Side-chain swaps in a nanobody against a cupin type-2 domain-containing protein

The target was a cupin type-2 domain-containing protein from unclassified Alphaproteobacteria, and the sequence used may represent only one domain of it. The site combined a patch of β-strand with neighboring loops, including a proline-containing stretch near the C-terminus. All structures and effects on binding reported here came from computation, and none from experiment.

Target sequence: MRNKMMAAAAAAMVIAAGTALAQSGGVMAVSQGPNTQTYDIPPDSKPQTVIITTRAFKPGESASPHIHHGVELAEVISGTVEVYRKGQKPEIVKAGGSFLIPREAPHDARNIGTDDVQLAVTLVIDKGTAPRTPVDAAQLK

Starting binder, a 113-residue nanobody (VHH): EVQLVESGGGVVQPGGSLRLSCVASRIAVSKSDMAWYRQTPGNQRDWLATIMKTGVLHYADSVKGRFTVSRDNAKNTVYLQMNSLRPEDTALYYCRDDFGDYWGQGTLVTVSS

The predicted pose of the binder on its target:
């Protein structure tokens, strides 16, 4: 165990160098394939609430900058959305694509297309907390 | 422009009840997630309750069992029924459209003996 922890610390330094933008909430993709994305989620000692819902954006609309006290999983059902995360280039996600927002990560999403965007959204958040918490736009820079 | 106008605040004794109203214009409350927040001086706004467009309700632990959020789509209005009020519920209460990031101007609730 101690030797694995020392090796994990060295591997964590290498992983941290390659994944410096994924520190919030500790959730990272472990594999990607057509129509399938797999994530490991760290254990949580607090009760969680799962919310499964939909979100729609008219052209030019955005979610506004916010965080969740847990993870957000989203699939783009229709349209094209641009996802903004602190310290990262915007990610363009089209219908059939998906994205994950780690715990407490400041983010926003905007419909950059000419058609409505429909998202299927699952939140796994700390019980008794708001489904989304607004943050200042400066936190995305 | 979207407007949210809160009303129904006032002064009430501990243990009393109030119903707050939030009348929306230029959005349909049935097509958005609508939330109630409150704020005391010098503090951030605290989330209290959300009624999702689907009708699903979420509450902060501090108000669960005492507060009830609801809506009347015909009146384009969201309500917060507040029961068993306590002095710590004294605050400025805001309605919010979570999807469009619109806030009302607030309605004051004072709970004092």

Residues were numbered sequentially along each chain, without an antibody numbering scheme. In the starting model, binder framework residue W47 lay against target T129, A130 and P131. In CDR2, M52 rested on target I51 and T53, K53 hydrogen-bonded to target T54, and H58 met target I51 and P131. In CDR3, R96, D98, F99 and D101 contacted target P134, R132, R55 and S64, respectively. Each step swapped binder residues in the best design so far, called the parent, and was compared with it.

Step 1. With F99W, binding was expected to decrease relative to the parent. Binder F99 had rested against target R55, whereas the tryptophan variant could not be placed on the target with confidence. The larger indole may have fitted poorly, although no reliable geometry was available to show this. The starting design remained the parent.

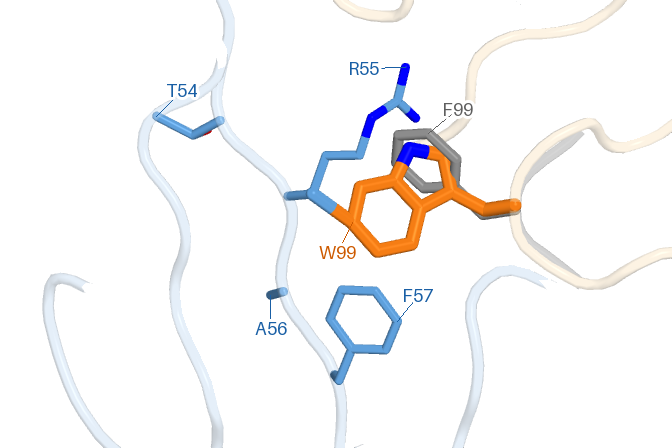
F99W near target T54, R55, A56 and F57, with the old side chain in gray, the new one in orange and target residues in blue. Here and below, any dashes link polar atoms that lie close in one sampled model; some don't hold up in repeat predictions, and the text doesn't count them.

Step 2. For D98A, the prediction was weaker binding. Binder D98 had lain against target R132 and hydrogen-bonded to it through the backbone. Alanine retains that backbone, yet the variant had no dependable binding geometry, suggesting that the acidic side chain helped to seat CDR3 beside the arginine. D98 was retained.

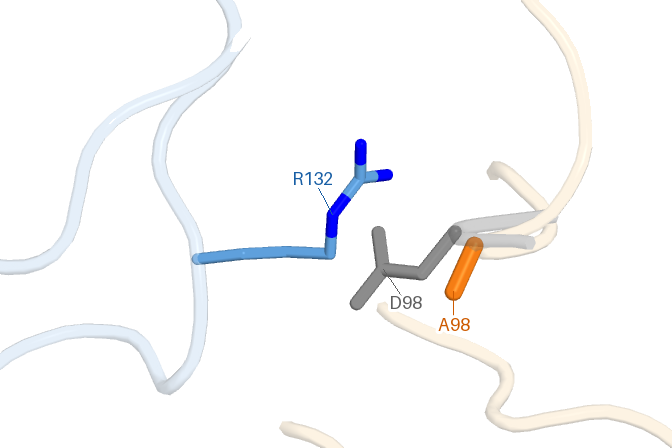
D98A beside target R132, with the variant laid onto the earlier design's pose.

Step 3. R96Y was predicted to be strongly favorable for binding. Binder R96 had contacted target P134, but it also placed a positive charge close to target R132. Tyrosine kept the proline contact without that charge, and binder D98 gained a salt bridge with R132. Relief of the repulsion, together with the new ion pair, probably explained the gain. This variant became the parent.

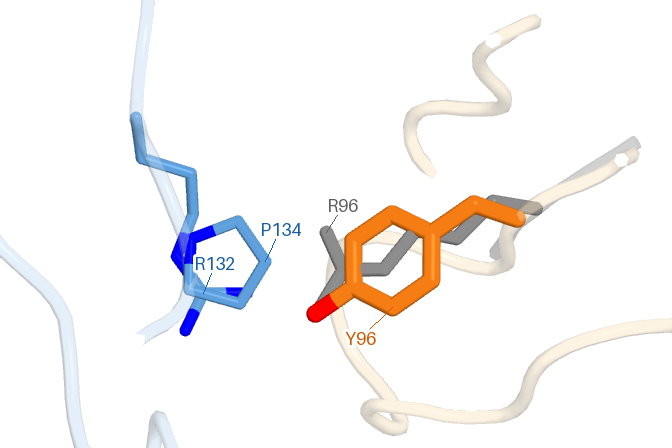
R96Y with target R132 and P134.

Step 4. With Y96G, binding was expected to fall far below that of the parent. The swap removed the ring that had covered target P134, and the complex could no longer be modelled confidently. Glycine is also uncharged, so the position appeared to need a side chain against the proline as well, although added backbone flexibility may have contributed. Y96 was retained.

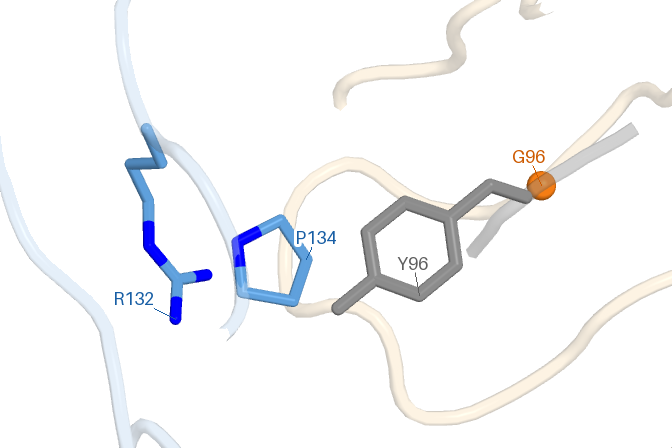
Y96G with target R132 and P134.

Step 5. For Y96L+D101N, the prediction was stronger binding. Leucine preserved the contact with target P134. Binder D101 had only rested on target S64, whereas N101 also reached P134 and hydrogen-bonded to target R132 and the backbone of P65. An amide can both donate and accept hydrogen bonds, which plausibly suited these partners. Binder F99 gained contact with target F57 and a backbone hydrogen bond to target S64. In CDR2, M52 left target I51, and K53 lost its bond to the backbone of target T54. This step alone could not apportion the gain, and both swaps were carried forward.

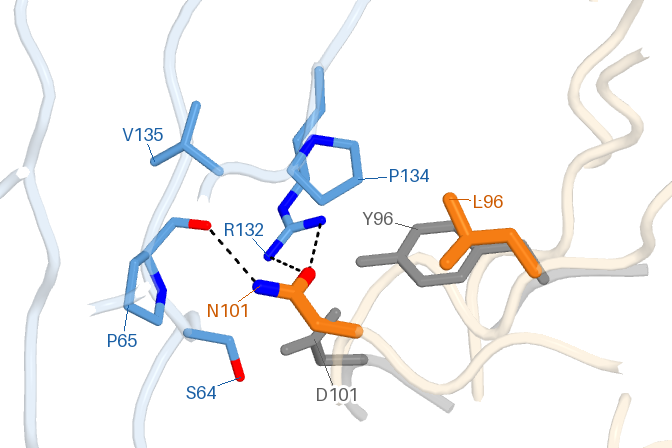
Y96L+D101N with target S64, P65, R132, P134 and V135.

Step 6. Y59V was predicted to be neutral for binding. Binder Y59, in CDR2, had only grazed target G128, and valine made no persistent contact. So marginal an interaction apparently contributed little, and the parent was unchanged.

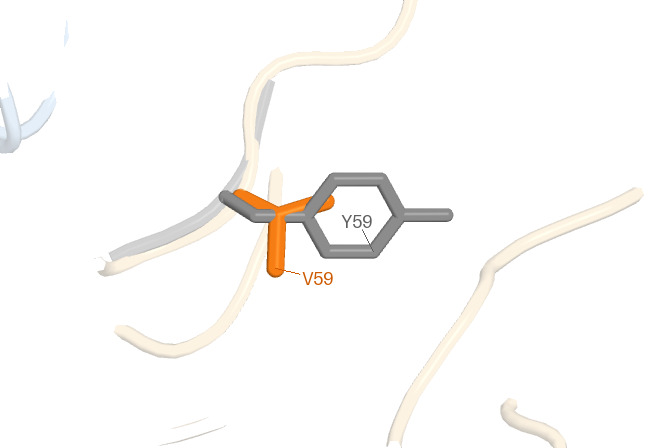
Y59V, with no target residue close enough to be drawn.

Step 7. With F99W, now made in the parent carrying L96 and N101, binding was expected to decrease. Tryptophan kept the backbone hydrogen bond to target S64 but lay against target R55 instead of F57. The bulkier ring may have been unable to settle where the phenyl ring had. F99 was retained.

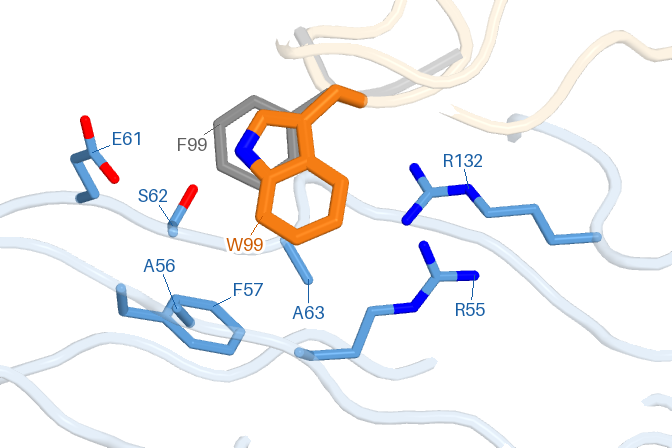
F99W among target R55, F57, E61, S62, A63 and R132.

Step 8. For F99A+G100V, the computed effect was weaker binding. Binder A99 lost both the contact with target F57 and the backbone bond to target S64, and merely brushed the surrounding surface. Binder G100 had skimmed S64, and V100 made only faint contact with S64 and target R132. Either the missing ring or a branched residue restricting the loop could have been responsible. Neither swap was kept.

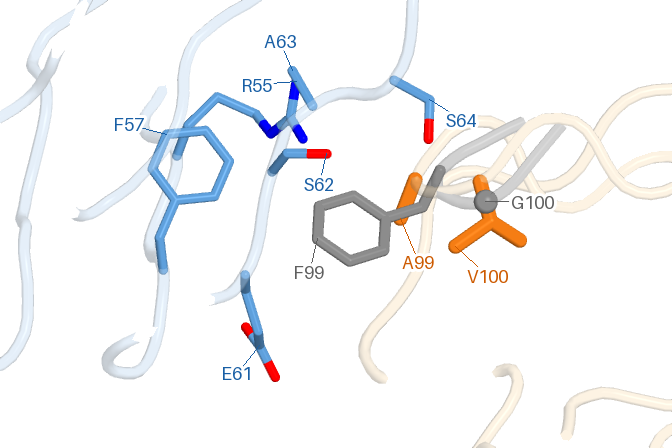
F99A+G100V near target R55, F57, E61, S62, A63 and S64.

Step 9. F99M was predicted to leave binding about the same. Methionine kept the backbone hydrogen bond to target S64 but gave up the contact with target F57, so an aromatic ring did not appear essential. Its flexible chain may have been easier to accommodate than tryptophan, which had kept the same bond yet fared worse. The parent retained F99.

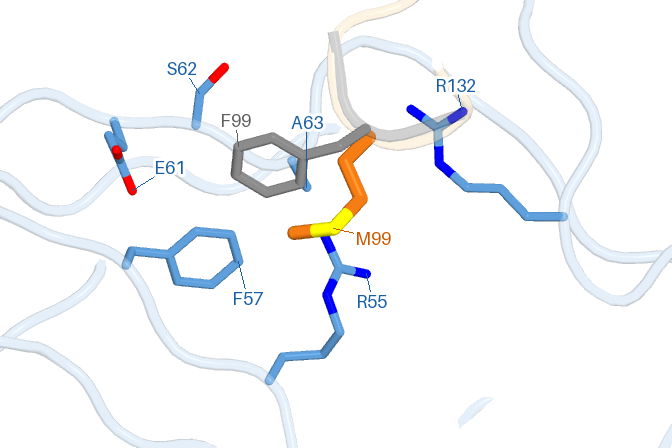
F99M among target R55, F57, E61, S62, A63 and R132.

Step 10. With N101D, binding was expected to drop sharply. Restoring aspartate removed the hydrogen bonds to target P65 and R132 and left only glancing contact with target S64 and P134. Binder M52 and K53 recovered their earlier contacts with target I51 and T54, but these did not compensate. A carboxylate cannot donate a hydrogen bond to a backbone carbonyl, which probably mattered at P65. This reversion pointed to D101N as the main source of the gain in step 5, and N101 was retained.

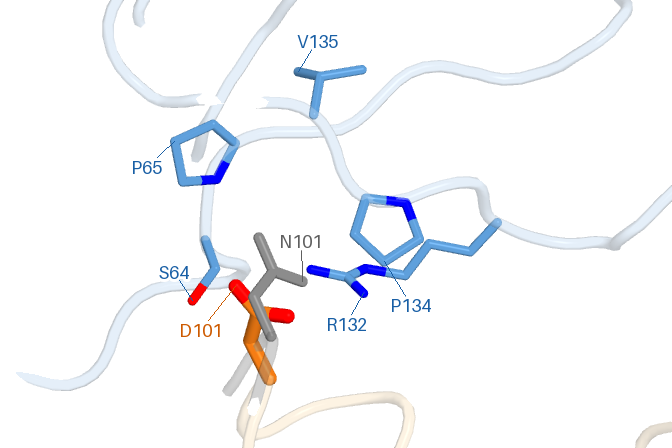
N101D with target S64, P65, R132, P134 and V135.

Step 11. For N101K, the prediction was much weaker binding. Lysine lost the hydrogen bonds of asparagine and scarcely reached target S64. Binder W103 also left target P134, while binder T50 gained contact with target P131. A long, positive side chain was probably ill suited to the space beside target R132. Together with the aspartate result, this suggested a preference for a compact, neutral amide, and N101 stayed.

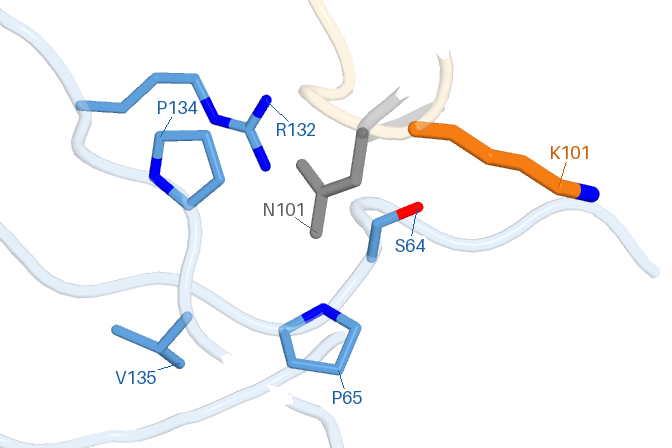
N101K with target S64, P65, R132, P134 and V135.

Step 12. F99L was predicted to be unfavorable for binding. Leucine lay against target R55, giving up both the contact with target F57 and the backbone bond to target S64. Since methionine had been tolerated, side-chain shape seemed more important here than hydrophobicity alone. The parent was unchanged.

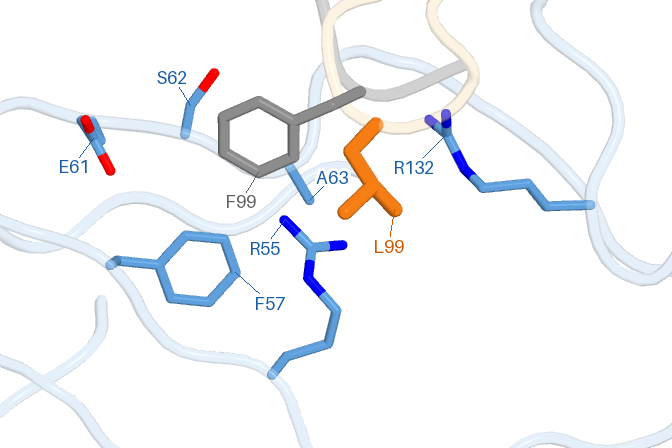
F99L among target R55, F57, E61, S62, A63 and R132.

Step 13. With H58F+F99H, binding was expected to increase. Binder F58 met the same target residues as histidine had, I51 and P131, offering them a fully nonpolar ring. Binder H99 kept the contact with target F57 and the backbone bond to target S64, and it also lay against target E61 and hydrogen-bonded to it. Each ring plausibly matched the polarity of its surroundings better, but their contributions were not separated. The double variant became the parent.

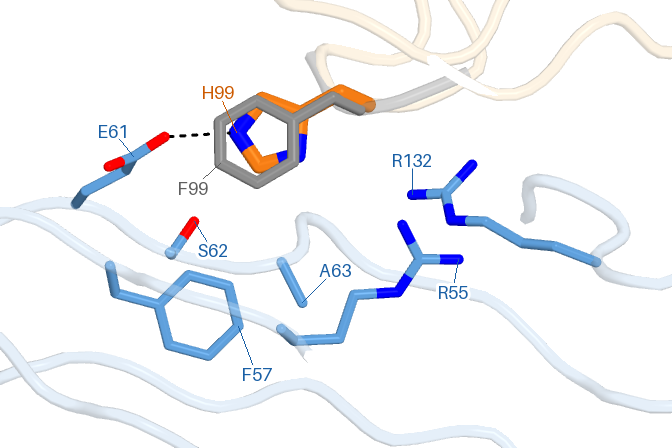
F99H among target R55, F57, E61, S62, A63 and R132.

Step 14. For K53S, the computed binding was essentially flat. Neither residue at this CDR2 position held a lasting contact with the target. Elsewhere, binder H99 gained contact with target R55 but lost its hydrogen bond to target E61, and a salt bridge between binder D33 and R55 disappeared. The contacts did not explain why these losses cost so little. K53 was retained.

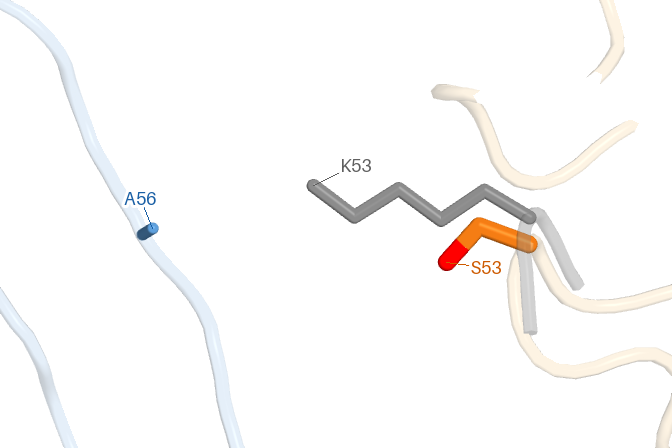
K53S near target A56.

Step 15. V56A was predicted to be neutral for binding. This CDR2 position did not consistently engage the target with either side chain, so trimming it presumably removed nothing useful from the interface. The parent kept V56.

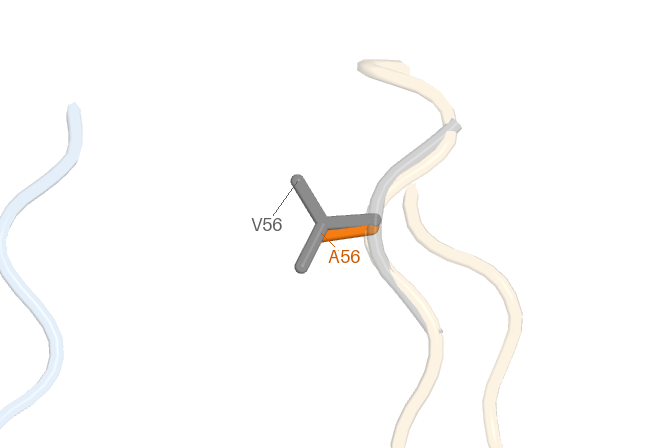
V56A, with no target residue close enough to be drawn.

Step 16. With F58Q+H99F, binding was expected to decrease greatly. Binder Q58 still met target I51 and P131, but placed a polar amide against these nonpolar residues. Binder F99 kept the backbone bond to target S64 but exchanged its contacts with target F57 and E61, including the hydrogen bond, for contact with R55. Binder W103 left target P134, and binder W47 gained target G128. Either swap could have contributed to the loss, and neither was kept.

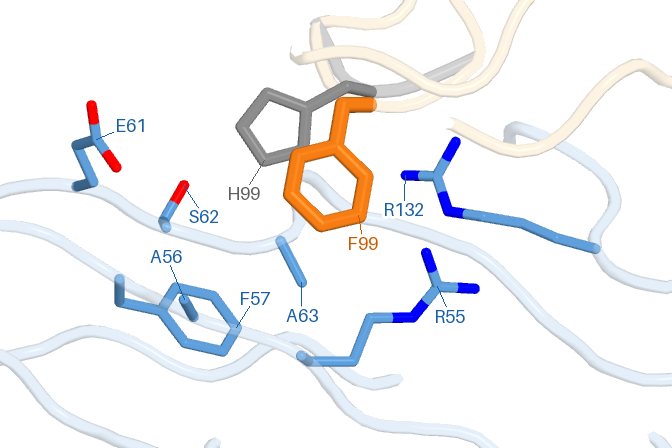
H99F among target R55, F57, E61, S62, A63 and R132.

Step 17. For A28L+V56A, the prediction was little change in binding. Binder positions 28, in CDR1, and 56, in CDR2, lacked stable target contacts both before and after the swaps, which probably explained the result. The parent was retained.

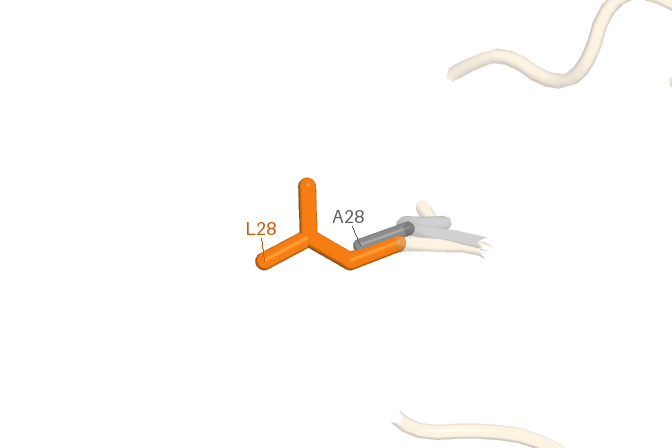
A28L, with no target residue close enough to be drawn.

The best design overall was that of step 13, which differed from the start by H58F+R96L+F99H+D101N. It was predicted to bind far better than the starting nanobody, and its interface was modelled with confidence.

Final sequence: EVQLVESGGGVVQPGGSLRLSCVASRIAVSKSDMAWYRQTPGNQRDWLATIMKTGVLFYADSVKGRFTVSRDNAKNTVYLQMNSLRPEDTALYYCLDDHGNYWGQGTLVTVSS

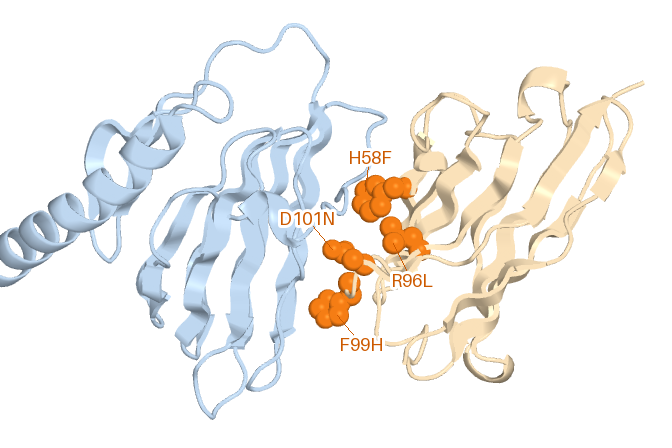
The whole final complex, with the target in pale blue, the binder in pale orange and side chains that differ from the start as orange spheres.

The predictions favored a binder whose CDR3 was organized around target R132 and P134. This meant aspartate at binder position 98 to pair with R132, an uncharged, substantial side chain such as leucine or tyrosine at 96 to cover P134, and asparagine at 101 to hydrogen-bond to R132 and the target P65 backbone. Histidine at 99, against target F57 and E61 and with its backbone bonded to target S64, was favored in combination with phenylalanine at 58, over target I51 and P131. Binder W47, M52 and W103 added nonpolar contacts, and binder D33 paired with target R55, although the need for these was not tested directly. The predictions disfavored arginine or glycine at binder position 96, alanine at 98, aspartate or lysine at 101, and tryptophan or leucine at 99, as well as the pairs F99A+G100V and F58Q+H99F. The swaps tried at binder positions 28, 53, 56 and 59 made little computed difference.